# Mutating a minibinder against a bacterial DUF1993 domain-containing protein

Target, a bacterial DUF1993 domain-containing protein: MTVSLHAMSVPFYAAMLNNLGKVLTKAEAWAADRKIDPAILLNDRLAPDMFTLKRQVQIATDHAKGAAARLGGVDLPSFPDTEETFAELQGRIAKVRDFIQSVPEAGFEGAEDRPITIKVGPQEMTFSGVQYLQGYSVPNFYFHMTAAYAILRHNGVPLGKADFFGRG

Starting minibinder: MLTDDELIEAEVERLLGDLSEDDQEMWRLIFRRYLDTGDPGEAMYPDSDLLKRFNAYAEAVAEYKRANQ

This is the structural model for those sequences.
Amino acid sequence: MTVSLHAMSVPFYAAMLNNLGKVLTKAEAWAADRKIDPAILLNDRLAPDMFTLKRQVQIATDHAKGAAARLGGVDLPSFPDTEETFAELQGRIAKVRDFIQSVPEAGFEGAEDRPITIKVGPQEMTFSGVQYLQGYSVPNFYFHMTAAYAILRHNGVPLGKADFFGRG
Amino acid sequence: MLTDDELIEAEVERLLGDLSEDDQEMWRLIFRRYLDTGDPGEAMYPDSDLLKRFNAYAEAVAEYKRANQ
């Protein structure tokens, strides 16, 4: 039995994007209940040289978007990083989830060996589709999703691992 | 010939002038670390417009270092 790169990417990203949305809904409700300005959470960061909550969410969604486009052989759409509210971030999550689910499964044929090149600083890194998904896209997605979780948890939002997995 | 501080401020204005002051300050720290050490920090792997901006900065650093040899 062979598992396609579509099956290893799009459904899992869609589920985790839904989970991220639920985490943000909890955070927004928690802030409202405590009369905390949502912008305080959205613009908070774990360290001066780390991205804010809103940027962590944007970057996490971009890794899902990039994976579906590159592995599916379609043009990578540009979604400007303009969100300033929880509602706008939810819109971005939904838009990215809709996009990745719209990419035809047939476009993933041969993706396992498809060369994917990413420029990082002065270096071009070339991956196979498998290496790109498992060594670049997935680790980055979870890094930024975890950072978003950690910013919220650090502020006192009552999140746990169950919330991260969409079961809280 | 620009100093390190002058390079960083020029590049923040050129590449990131549309961002909030808080975001620009974060990027000054990232730009400084990269200039000094080659470590891009959290800028290493965003898959977004931010990666493109960081890549433009990295090109400017390479040119700056060649000019200062």

All structures here, and all gains, losses and ties in binding, were computed rather than measured.

## E42M+E59W

E42M+E59W was predicted to diminish binding sharply. In the parent sequence, loop residue E42 lay against target M50, F51 and F143 and hydrogen-bonded to target Q56 and the F51 backbone. E59, in the binder's third helix, formed a salt bridge with target K119. Neither replacement offered a carboxylate for these polar contacts, a possible reason why the mutant could not be placed reliably.

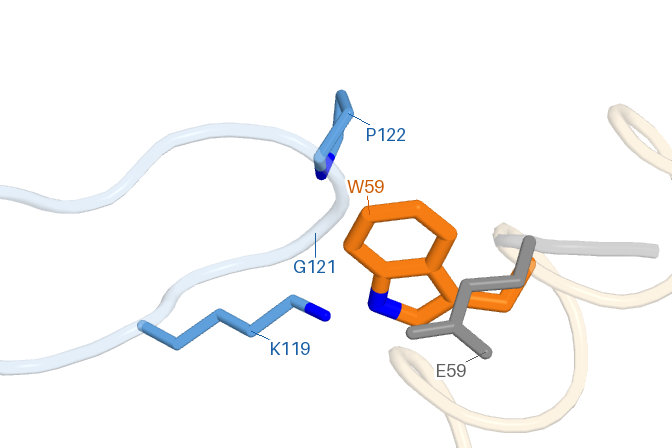
E59W overlaid on the parent's pose near target K119, G121 and P122, with the old side chain gray, the new one orange and target residues blue. Each close-up shows one of several predicted models, with close polar atoms joined by dashes; the text follows the consensus of the predictions, so the two can differ.

## D23A+E42F+D47Y

Predicted binding fell steeply with D23A+E42F+D47Y. D23, in the binder's second helix, had paired with target R45 and R55, and loop residue D47 with target R70. The mutations removed these charges along with the E42 carboxylate, probably leaving the arginines without partners. No dependable binding pose emerged.

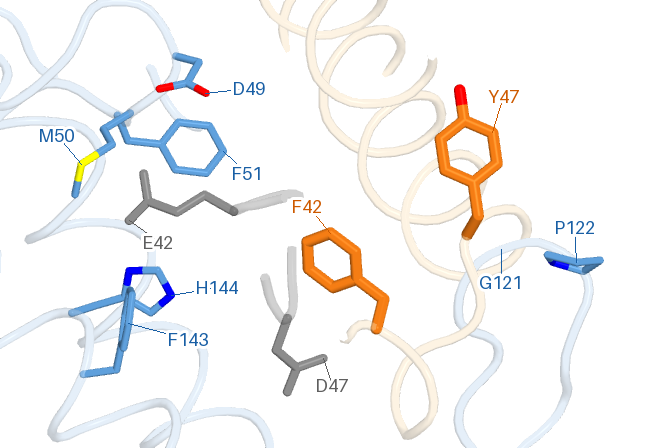
E42F+D47Y overlaid on the parent's pose, with target M50, F51 and F143.

## F54N+N55E

F54N+N55E was predicted to diminish binding greatly. In the binder's third helix, F54 had only grazed target G121, but N55 had hydrogen-bonded to the backbone of target K119 and G121. Neither new residue kept a stable contact, and binder L50 left target F51. Losing the large phenylalanine may also have loosened the binder's own fold.

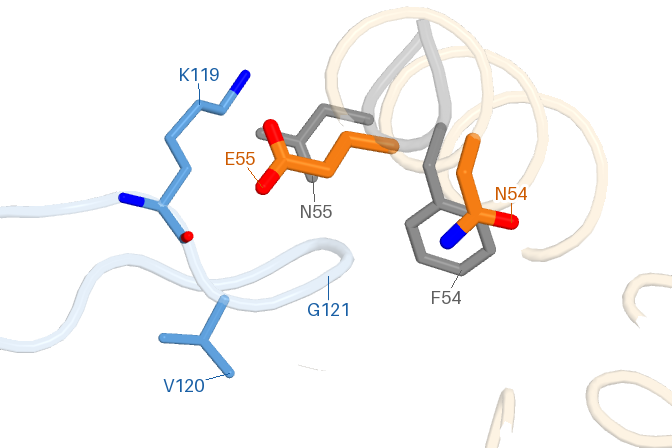
F54N+N55E beside target K119, V120 and G121.

## M44Q+Y45S

The loop mutant M44Q+Y45S was predicted to diminish binding. Y45 had rested against target V120 and Y136, with its backbone hydrogen-bonded to target H63, whereas S45 bonded to target H144. Q44 sat closer to target V120 than methionine had and made a backbone hydrogen bond to target Y136. These additions apparently did not repay what was lost.

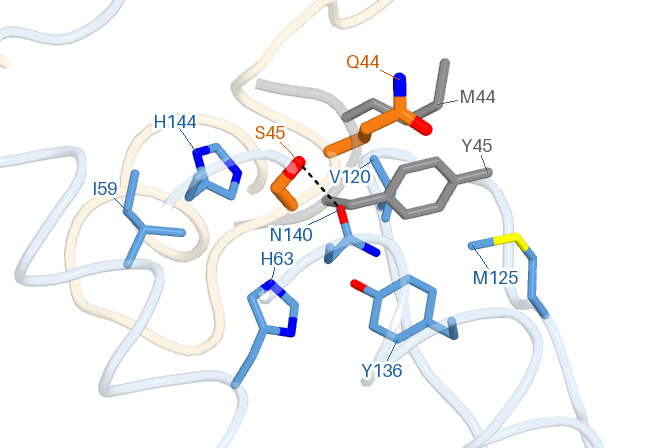
M44Q+Y45S among target H63, V120, Y136 and H144.

## I30Y+S48R

A large drop in predicted binding followed I30Y+S48R, and the pose became uncertain. I30, in the second helix, had merely brushed target D49, as loop residue S48 had target D62 and D81. Arginine might seem suited to those aspartates, but either larger side chain could have caused crowding. Such faint original contacts did not settle the cause.

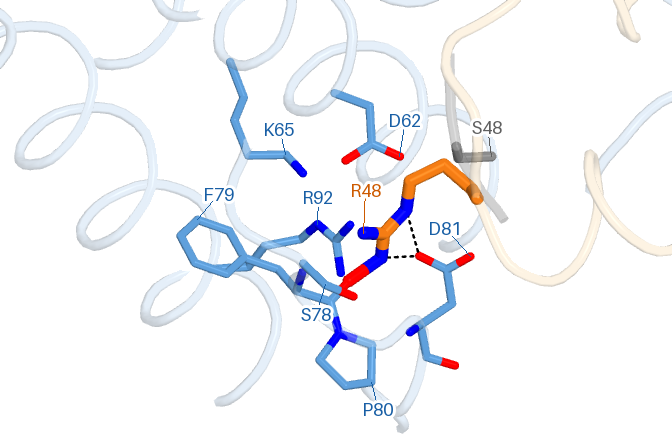
S48R near target D62, K65 and D81.

## F31N+Y45S

F31N+Y45S was predicted to diminish binding. Position 31, in the second helix, had no lasting target contact before or after, so any effect there was probably indirect. S45 leaned on target H63 but gave up the tyrosine's contacts with target V120 and Y136. Binder S48 gained a hydrogen bond to target D81, while binder L50 lost target F51.

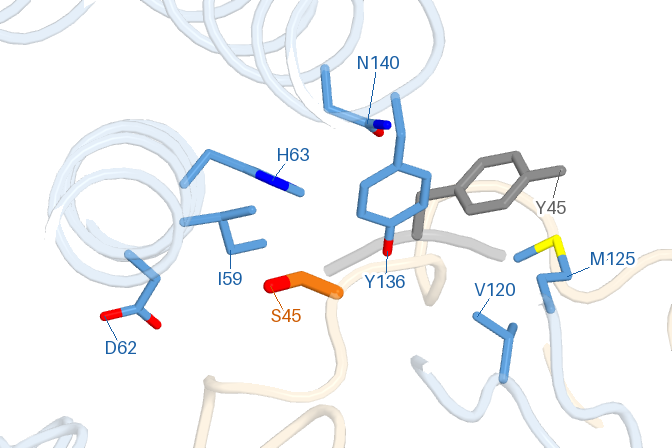
Y45S near target H63, V120 and Y136.

## L19E+L29R+Y45Q

For L19E+L29R+Y45Q, the prediction was strongly diminished binding. Loop position 19 stayed clear of the target, and R29 kept the leucine's contacts with target P48 and D49. Q45 traded the aromatic packing for contact with target I59 and hydrogen bonds to target H63 and H144, while binder D47 left target D62. These contacts did not explain so large a loss.

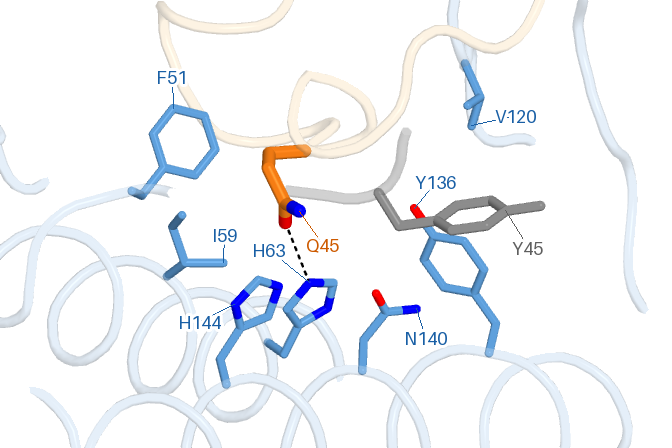
Y45Q among target I59, H63 and H144.

## A43D+Y45W+D47H

A43D+Y45W+D47H was predicted to diminish binding severely. Within the binder's loop, it put a charge where A43 had skimmed the hydrophobic target F51, enlarged the ring at position 45, and removed the aspartate that paired with target R70. Any of these could have contributed to the lack of a trustworthy pose.

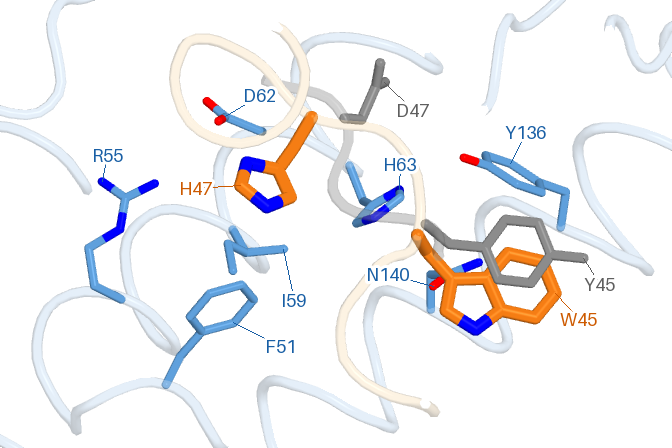
Y45W+D47H with target F51, D62, H63 and Y136.

## M44D+Y45S+L51S

M44D+Y45S+L51S was predicted to boost binding, and it became the parent sequence. The new side chains touched little: D44 grazed target V120 and Y136, S45 grazed target I59, H63 and H144, and S51, in the third helix, lost the leucine's faint contacts. However, binder P46 settled against target H63 and Y136, and binder D47 shifted from target D62 to L76.

Smaller residues may have let the loop sit better. Since Y45S had also appeared in mutants with weaker predicted binding, the credit belonged to the combination.

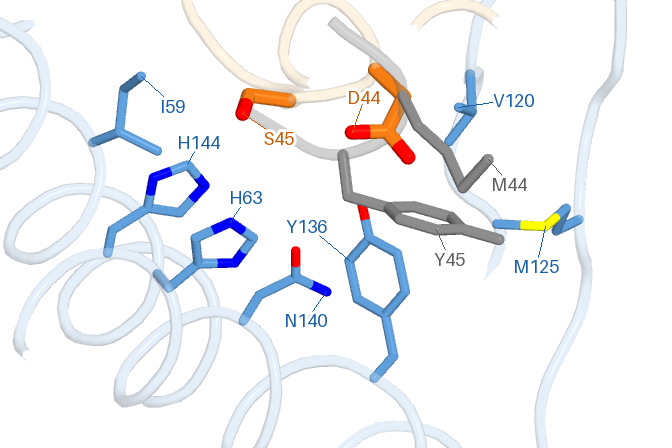
M44D+Y45S near target I59, H63, V120 and Y136.

## D23Y+D44W

Binding was predicted to diminish substantially with D23Y+D44W. Y23 hydrogen-bonded to target R55 but gave up the salt bridge to target R45, which binder D22 took over. W44 spread across target V120, M125, Y136 and N140. Meanwhile, binder M26 lost target R45 and M50, and binder P46 lost target H63, suggesting that the added bulk displaced useful packing.

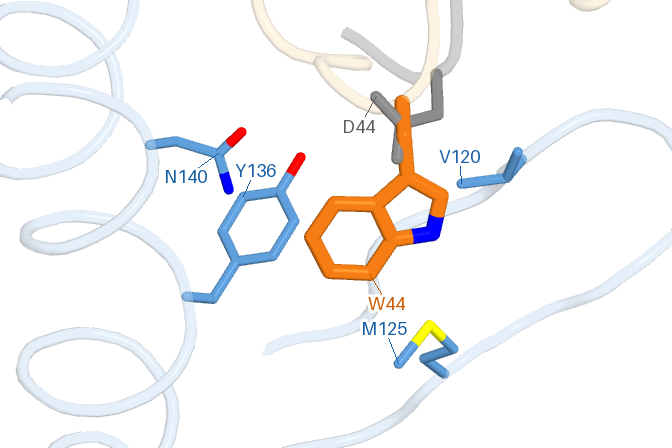
D44W against target V120, M125, Y136 and N140.

## D44P+N55L+E59D

D44P+N55L+E59D left predicted binding essentially unchanged and was not kept. P44 met target F51, L55 stayed against target G121 without the hydrogen bond, and the shorter D59 no longer reached target K119. Binder D23 regained its salt bridge to target R55, so gains and losses may have balanced.

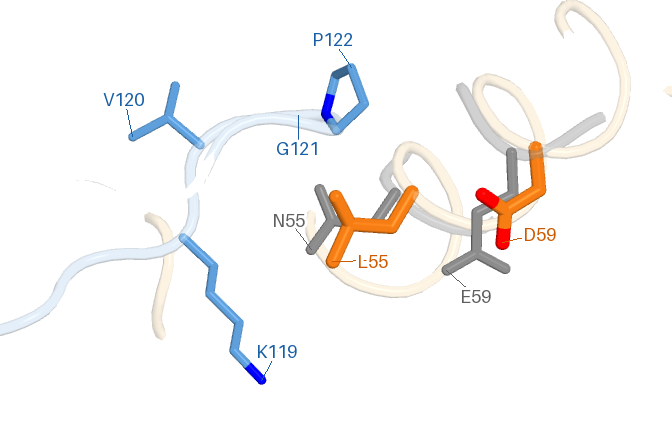
N55L+E59D beside target K119, G121 and P122.

## L16F+L50E

A boost in binding was predicted for L16F+L50E, which became the parent sequence. L50, in the third helix, had simply rested on target R55. E50 added a salt bridge to that arginine and also lay against target F51, plausibly because glutamate carries its charge on a short nonpolar stem. Binder Y34 gained target P122, while binder N55 left target G121. Position 16, in the first helix, made no stable target contact, although F16 may have helped through the fold.

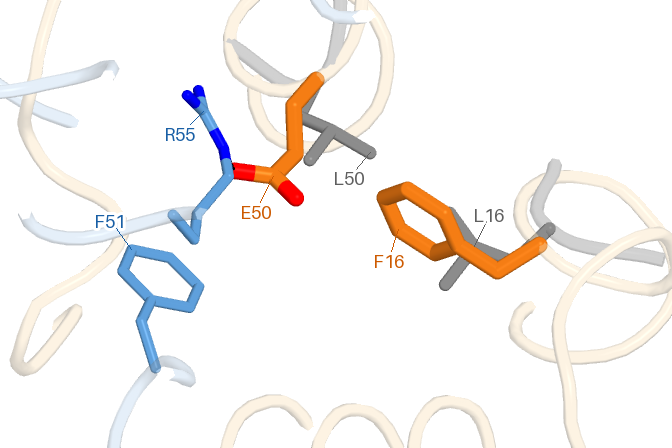
L16F+L50E, with target F51 and R55.

## P40W+D47N

P40W+D47N was predicted to diminish binding. In the loop, W40 reached target V120, where proline had made no lasting contact. N47 hydrogen-bonded to target D81 but abandoned target R70 and L76. Asparagine resembles aspartate in size but lacks its charge, so the missing salt bridge was a likely contributor.

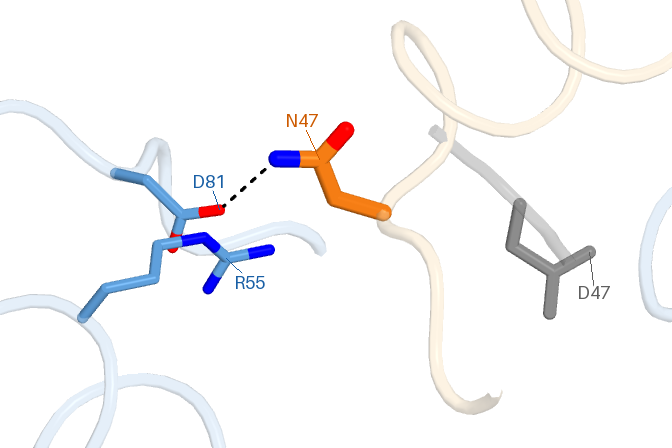
D47N near target R55 and D81, with the parent binder overlaid on the mutant's pose.

## D47G+E50Q

Predicted binding was greatly diminished by D47G+E50Q. G47 lost target R70 and L76, and Q50 only skimmed target F51 and R55. Both salt bridges disappeared, and glycine may also have made the loop more flexible. The result suggested that this arginine-bearing surface needed acidic partners.

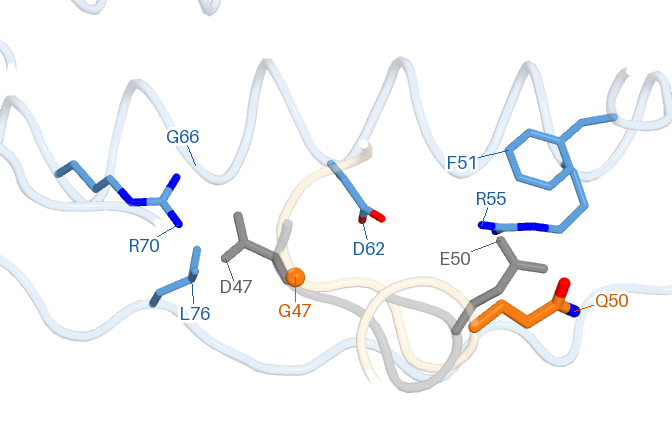
D47G+E50Q near target F51, R55, R70 and L76.

## D23L+R33H+E50D

D23L+R33H+E50D was predicted to diminish binding. In the second helix, L23 lost the salt bridge to target R45, which binder D22 picked up, and H33 lost the one to target D49. D50 still paired with target R55 but no longer lay against target F51, probably because it was shorter.

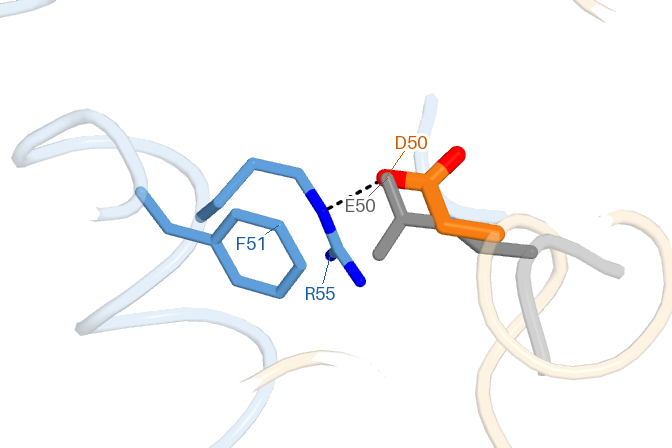
E50D beside target F51 and R55.

## D44Q+E50L

D44Q+E50L lowered predicted binding. Q44 kept the backbone hydrogen bond that D44 had made to target Y136 in this parent, and it added contact with target V120. L50 still touched target R55 but lost the salt bridge and target F51. This reversal supported a role for glutamate, though it did not isolate one.

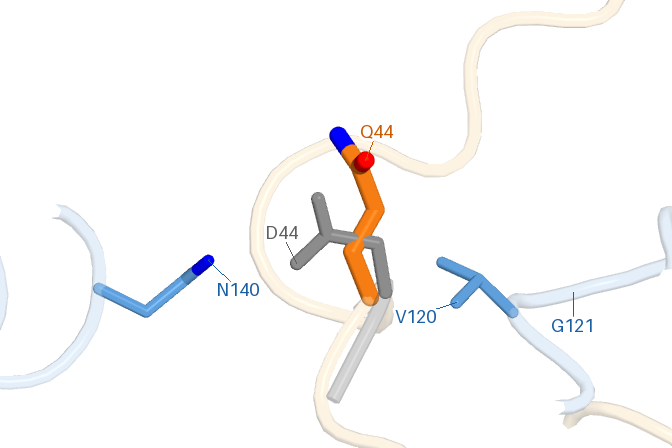
D44Q near target V120, G121 and N140.

## The final sequence

The best design carried L16F+M44D+Y45S+L50E+L51S. It was predicted to bind far better than the starting minibinder, and its interface was modelled with confidence.

Final minibinder: MLTDDELIEAEVERLFGDLSEDDQEMWRLIFRRYLDTGDPGEADSPDSDESKRFNAYAEAVAEYKRANQ

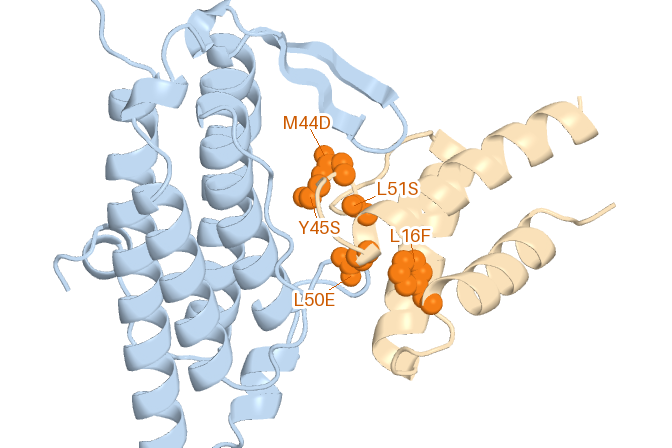
The final complex, with the target pale blue, the binder pale orange and side chains that differ from the start as orange spheres.

## What the predictions favored for this target

The predictions favored acidic binder residues facing the target's arginines: D23 for R45, D47 for R70 and E50 for R55, with glutamate apparently long enough to reach target F51 too. Binder R33 supplied the positive partner for target D49. Binder E42 combined packing with hydrogen bonds to target Q56 and the F51 backbone, and both mutants that replaced it lacked a reliable pose.

Hydrophobic binder residues completed the interface, with M26 and W27 on target F51, L29 on target P48, Y34 and A58 on target P122, and P46 on target Y136. Small, polar D44 and S45 suited the binder's loop when accompanied by S51, whereas the contacts of binder N55 and E59 appeared more dispensable.

The predictions argued against neutralizing binder positions 23, 42, 47 or 50, and against adding bulky aromatics to the loop, even where they made new contacts. Because every mutant combined several mutations, these preferences remained inferences.